Target, the C-terminal dimerisation domain of a bacterial MutL protein: MEEPAPDHPLGAARAQVHATYIVTQTADGLVIVDQHAAHERIVYERMKAELLSGTVRSQGLLLPEVVELNEASVDRLAARQAELGELGLELEPFGPGAVVVRGVPALLGQSDVPGLVQDLADALAEWDDARPLTERLAHVCATMACHGSVRAGRRLNAAEMDALLRSMEATPNAGQCNHGRPTYVELKLSDIEKLFQRR

Starting binder, a nanobody: EVQLVESGGGLVQPGGSLRLSCTASGMFRSIKAMGWYRQAPGNQRELAATIFSSGGTNYADSVKGRFTISRDKNTVYLQMNSLKPEDTAVYYCHLLAISDDGNLADYWGQGTQVTVSS

The site was largely helical, with a nonpolar patch around the target's Leu133, flanked by Leu51 and Leu52 on one side and Arg80, Ala82, Glu83 and Glu86 on the other. The binder approached it mainly with its CDR2 and CDR3 loops. Numbering is sequential along each chain and follows no antibody scheme.

All structures and binding effects were computed, not measured. Each trial mutated the best binder so far, called the parent, and was compared with it.

## Trial 1

L96Y+I98V+G102V changed three CDR3 residues. Leu96 had packed against the target's Leu133 and Thr134, and Ile98 against its Leu52, which Gly102 only grazed. Predicted binding was greatly reduced, and the variant could not be placed confidently. Tyrosine may have crowded the space that held leucine, but no mutation was isolated.

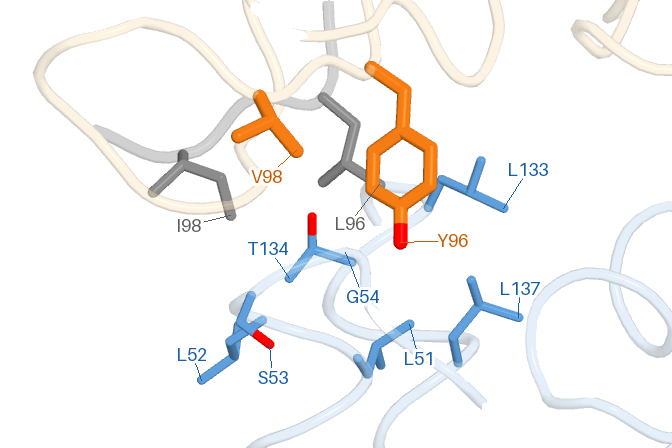
L96Y and I98V near the target's Leu52, Leu133 and Thr134, with old side chains gray, new ones orange and target residues blue. Dashes in these pictures mark polar contacts in a single prediction; the description keeps to bonds found in a majority of the models.

## Trial 2

N58K replaced a CDR2 asparagine that lay against the target's Arg80 and hydrogen-bonded to the backbone of its Ala82. The predicted effect was strongly negative. No reliable complex emerged, perhaps because lysine brought a positive charge close to the arginine.

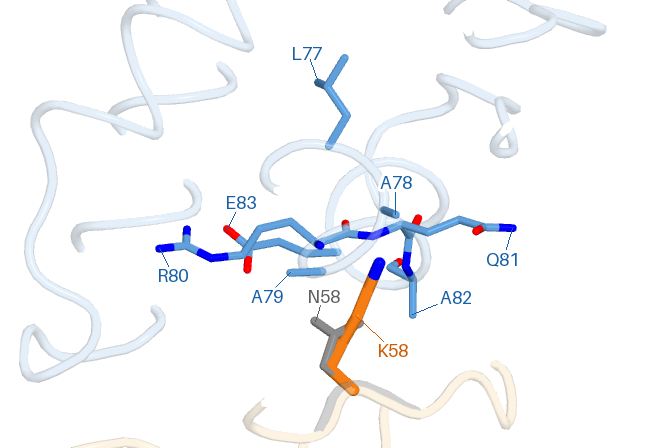
N58K, overlaid on the parent's pose, beside the target's Arg80 and Ala82.

## Trial 3

S54A removed a CDR2 hydroxyl that hydrogen-bonded to the target's Glu86. Predicted binding was reduced. Alanine scarcely reached the glutamate and had no side-chain donor to offer, so the lost bond was the likely cause.

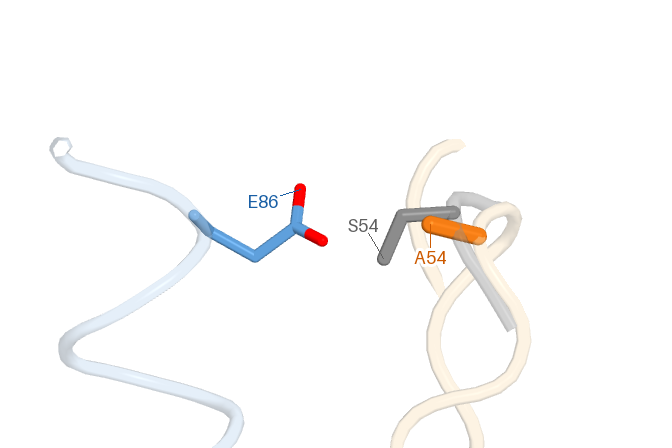
S54A beside the target's Glu86.

## Trial 4

F52L altered the CDR2 ring that rested on the target's Ala82, Glu83, Glu86 and Leu133. This sharply reduced predicted binding and left the pose uncertain. Leucine is also hydrophobic, but probably could not cover the same surface as a broad, flat ring.

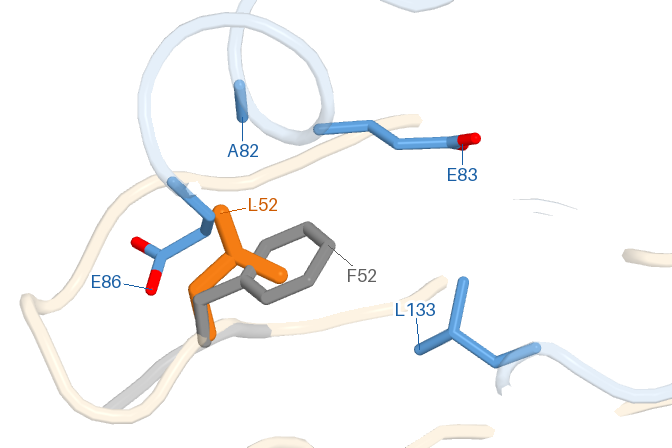
F52L, overlaid on the parent's pose, among the target's Ala82, Glu83, Glu86 and Leu133.

## Trial 5

L104V shortened a CDR3 side chain that packed on the target's Leu52 and Thr134. Predicted binding was much reduced, with no dependable pose. Valine branches closer to the backbone and may have lacked the reach to fill this space.

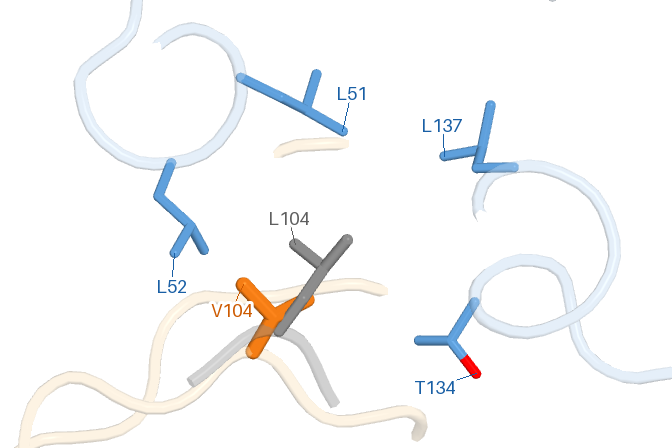
L104V, overlaid on the parent's pose, near the target's Leu52 and Thr134.

## Trial 6

A33M lengthened a CDR1 residue in slight contact with the target's Leu133. The predicted effect was large and negative, and the binder's position became unclear. A light contact need not mean spare room: methionine may have collided with the target or with neighboring binder residues.

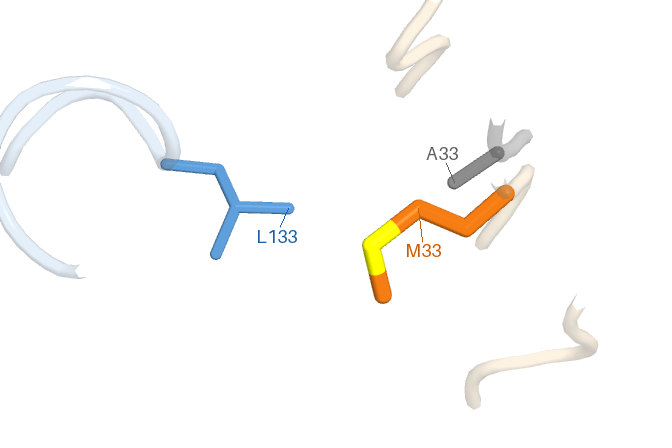
A33M beside the target's Leu133.

## Trial 7

N58Y returned to the asparagine that touched the target's Arg80 and Ala82. Predicted binding was improved, and this variant became the parent.

Tyr58 packed on the target's Ala79 and Arg80 and hydrogen-bonded to its Asp129. The framework contacts also shifted. The binder's Tyr37 exchanged its hydrogen bond to the target's Arg136 for bonds to the backbone of Arg131 and Leu133, while the binder's Leu47 formed a backbone-to-backbone bond with Asp129. A long ring tipped with a hydroxyl probably suited this position because it could pack on a helix and also reach the target loop carrying Asp129.

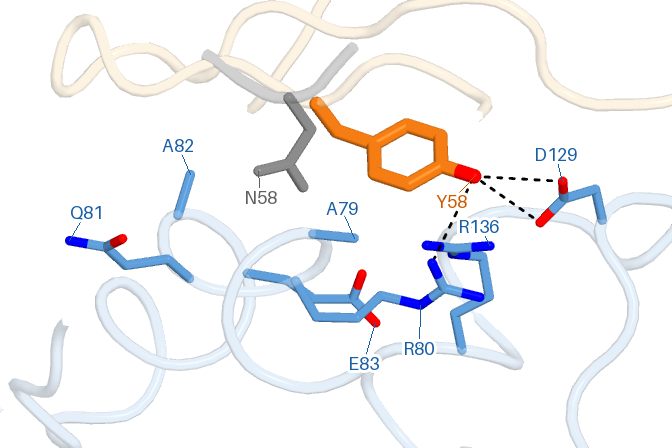
N58Y with the target's Ala79, Arg80, Ala82 and Asp129.

## Trial 8

F52I+S53Y+L104H changed both loops. Phe52 had covered the target's Leu133 and adjacent helix, Ser53 had brushed its Glu86, and Leu104 now rested on its Thr134. Predicted binding was severely reduced, and no pose was convincing. Positions 52 and 104 had each been sensitive alone, so either could have been responsible, as could the bulky Tyr53.

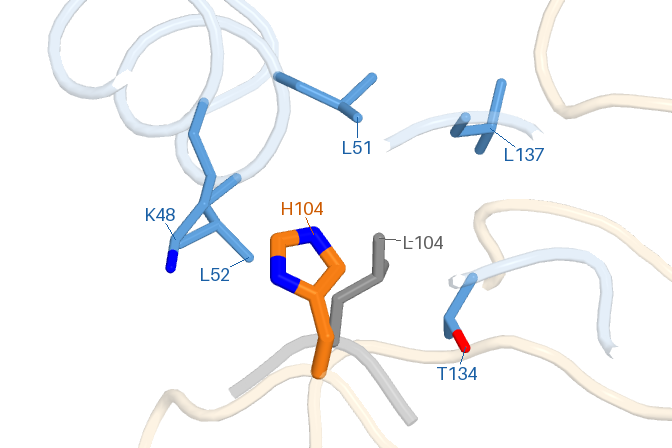
L104H, overlaid on the parent's pose, near the target's Leu52 and Thr134.

## Trial 9

D106Q replaced a CDR3 aspartate that packed on the target's Pro132 and Thr134, hydrogen-bonding to the backbone of Leu133 and Thr134 and to the threonine side chain. The predicted effect was strongly negative, with no trustworthy placement. Backbone NH groups at the start of a helix welcome a carboxylate, and the longer, neutral glutamine probably matched them poorly.

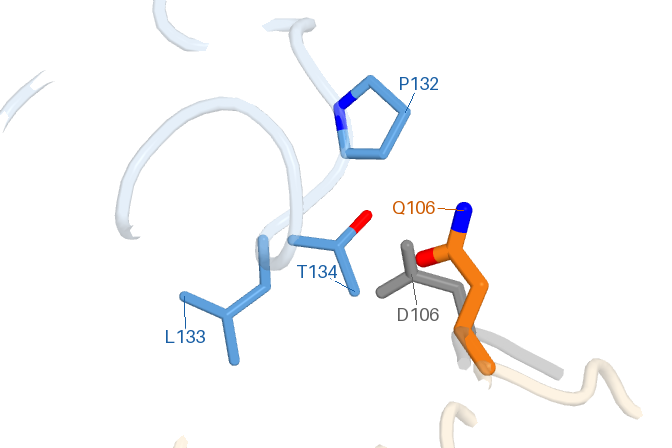
D106Q beside the target's Pro132, Leu133 and Thr134.

## Trial 10

G102N added a side chain where CDR3 skimmed the target's Leu52. Predicted binding was essentially unchanged, so the parent was kept. Asparagine made the same marginal contact, suggesting that it lay at the rim of the interface.

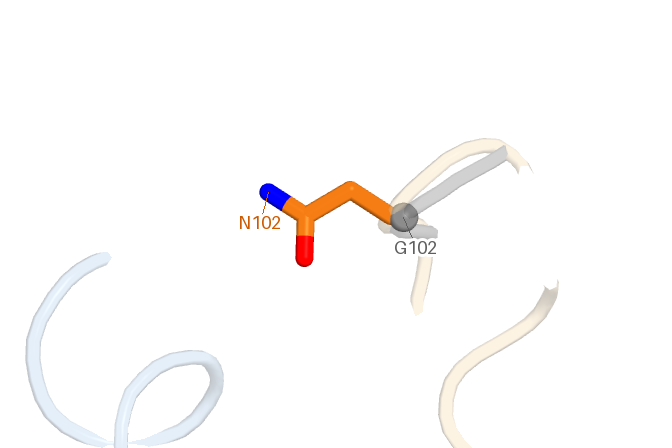
G102N, with no target residue close enough to be drawn.

## Trial 11

L96F+G102T+D106Y altered Leu96 and Asp106, both set against the target's Thr134, and Gly102, near its Leu52. Predicted binding was greatly reduced, and the complex was poorly defined. Losing the carboxylate could have sufficed, although two new rings may also have crowded each other.

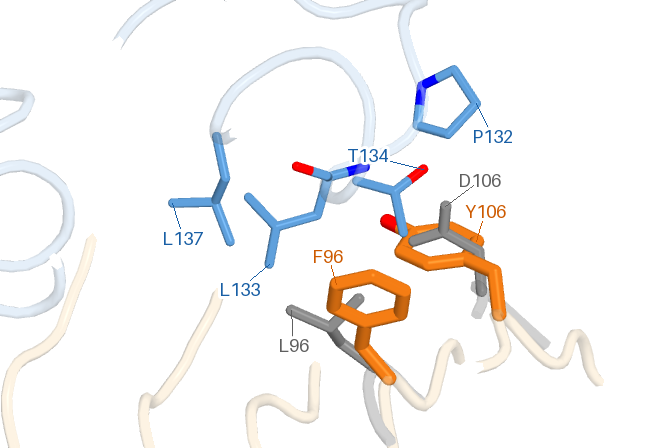
D106Y and L96F, overlaid on the parent's pose, near the target's Pro132, Leu133 and Thr134.

## Trial 12

R29K+Y58N+S99T reverted the tyrosine that touched the target's Ala79, Arg80 and Asp129, and changed two residues with no steady target contact. The predicted effect was negative. Asn58 returned to the target's Ala82, the binder's Tyr37 returned to Arg136, and the framework bonds gained in trial 7 disappeared. Lys29 and Thr99 still made no lasting contact, so the reversion was the likeliest cause.

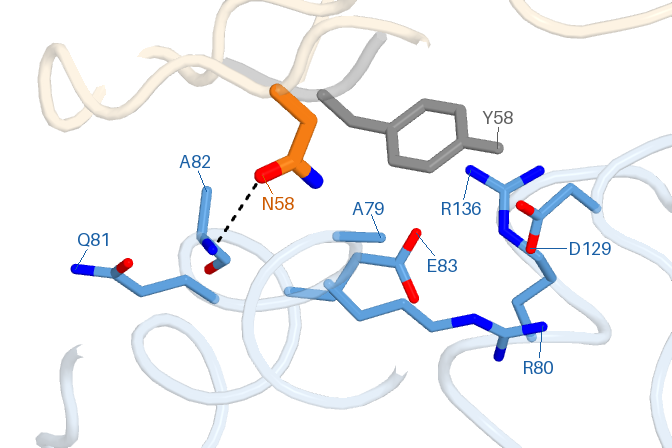
Y58N with the target's Ala79, Arg80, Ala82 and Asp129.

## Trial 13

F52I+T57L+N103Y replaced the ring over the target's Leu133, together with Thr57 and Asn103, which lightly touched its Ala82 and Leu52, respectively. Predicted binding was heavily reduced, and no clear pose was found. This fitted a need for the ring at 52, without clearing the other mutations.

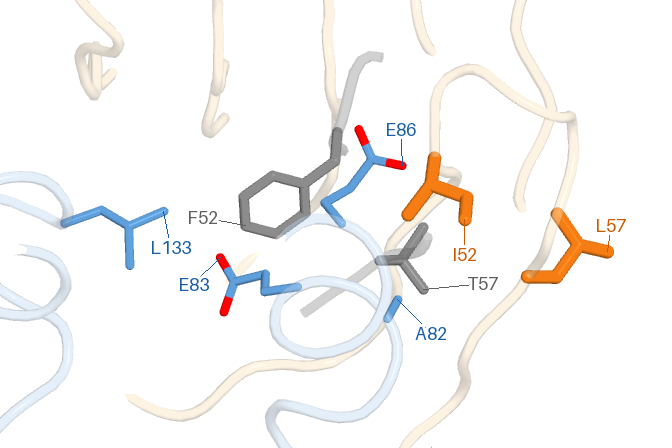
F52I and T57L near the target's Ala82, Glu83, Glu86 and Leu133.

## Trial 14

G56S+L96F+A105G changed Leu96, packed on the target's Leu133 and Thr134, along with Gly56 and Ala105, which grazed its Ala82 and Thr134, respectively. A large negative effect was predicted, with the placement in doubt. Phenylalanine may have been too bulky, but removing one glycine and adding another could also have disturbed the loops.

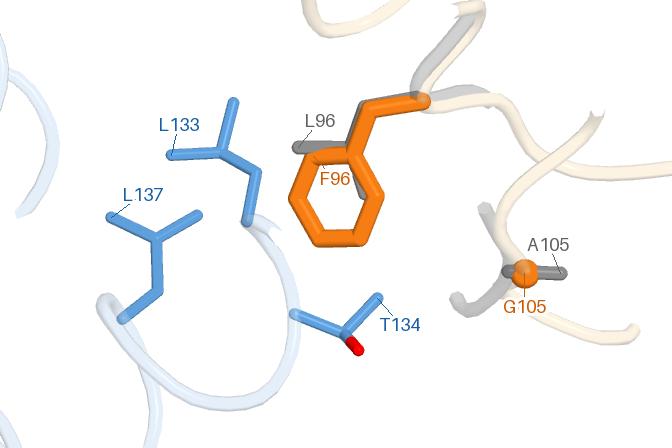
L96F and A105G, overlaid on the parent's pose, near the target's Leu133, Thr134 and Leu137.

## Trial 15

F52I+G102A+D106Y removed the ring on the target's Leu133 and the carboxylate at its Thr134, and altered the glycine near its Leu52. Predicted binding was far below the parent's, without a credible pose. The loss of two central contacts was a plausible explanation, and little could be learned about Ala102.

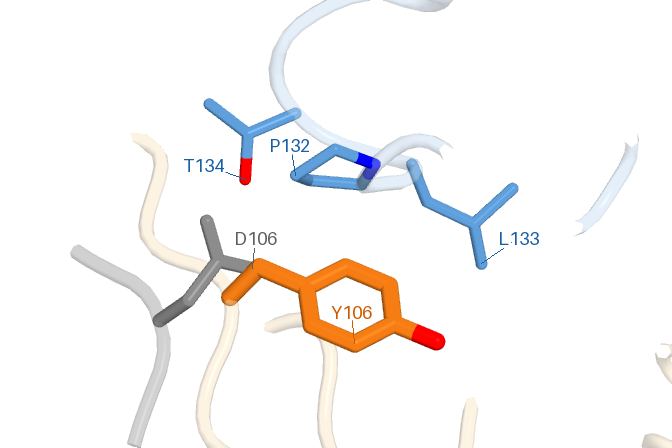
D106Y beside the target's Pro132, Leu133 and Thr134.

## Trial 16

A105V enlarged a CDR3 residue in faint contact with the target's Thr134. The predicted effect was neutral, and the mutation was not retained. Valine touched the threonine just as lightly, so its extra carbons apparently found little to pack against.

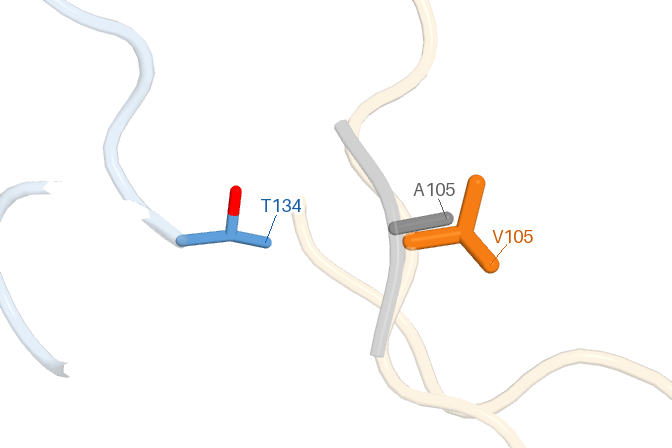
A105V beside the target's Thr134.

## Trial 17

I98V+S99T+G102N changed three CDR3 residues. Ile98 had packed on the target's Leu52, Gly102 had grazed it, and Ser99 had made no steady contact. Predicted binding was improved, and all three mutations passed into the new parent.

The new residues made much the same contacts as the old, while the binder's Leu104 stopped packing on the target's Thr134. These contacts did not explain the gain. The loop may have settled differently, but no single mutation could be credited, and G102N alone had been neutral. Valine at 98 was evidently acceptable here, despite its presence in trial 1.

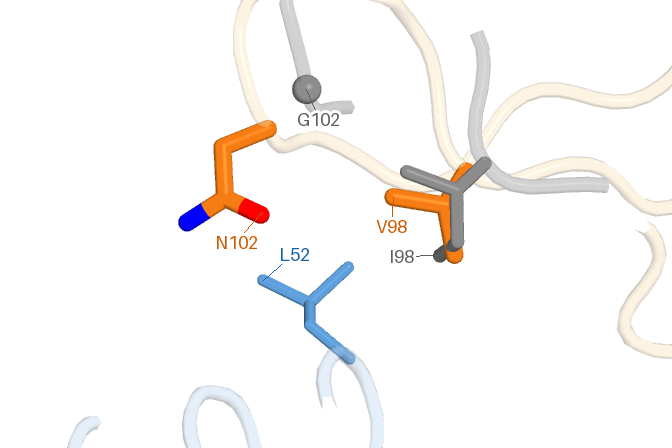
I98V and G102N with the target's Leu52.

## Trial 18

L96P+N103R+D106E changed Leu96 and Asp106, both against the target's Leu133 and Thr134, and Asn103, which now hydrogen-bonded to its Lys48. The predicted effect was strongly negative, and the pose was unresolved. Proline could have distorted the backbone, arginine could have been repelled by Lys48, and glutamate may have been too long despite keeping the charge.

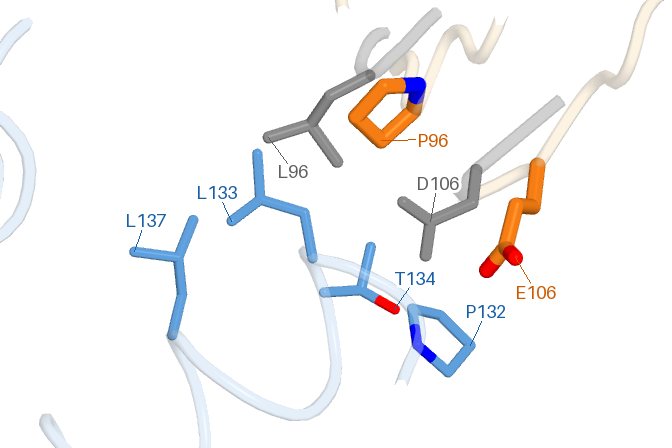
D106E and L96P, overlaid on the parent's pose, near the target's Pro132, Leu133 and Thr134.

## What the target wants

The best design came from trial 17 and carried N58Y+I98V+S99T+G102N. Its predicted binding was greatly improved over the start, and its interface was modelled with confidence.

Final binder: EVQLVESGGGLVQPGGSLRLSCTASGMFRSIKAMGWYRQAPGNQRELAATIFSSGGTYYADSVKGRFTISRDKNTVYLQMNSLKPEDTAVYYCHLLAVTDDNNLADYWGQGTQVTVSS

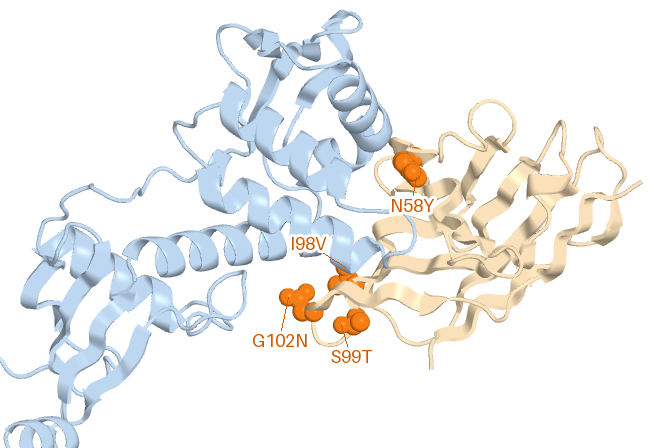
The final complex, with the target pale blue, the binder pale orange and the side chains that differ from the start as orange spheres.

The predictions favored a closely fitted core around the target's Leu133 and Thr134. The binder supplied a flat ring at Phe52, a small residue at Ala33, aliphatic packing at Leu96 and a short carboxylate at Asp106. Its Leu104 and Val98 covered the target's Leu52. Beside this core, the predictions favored a hydrogen-bond donor at Ser54 for the target's Glu86, and tyrosine at 58, which reached the target's Asp129 and brought new framework bonds with it. The rim was more permissive, accepting asparagine at 102 and valine at 105.

The changes to avoid were an aliphatic replacement for Phe52, more bulk at 33, lysine at 58, a shorter side chain at 104, and loss of the Ser54 hydroxyl or the Asp106 carboxylate. Rings or proline at 96 and glutamate at 106 also appeared unfavorable in the predictions, though they were tried only alongside other mutations.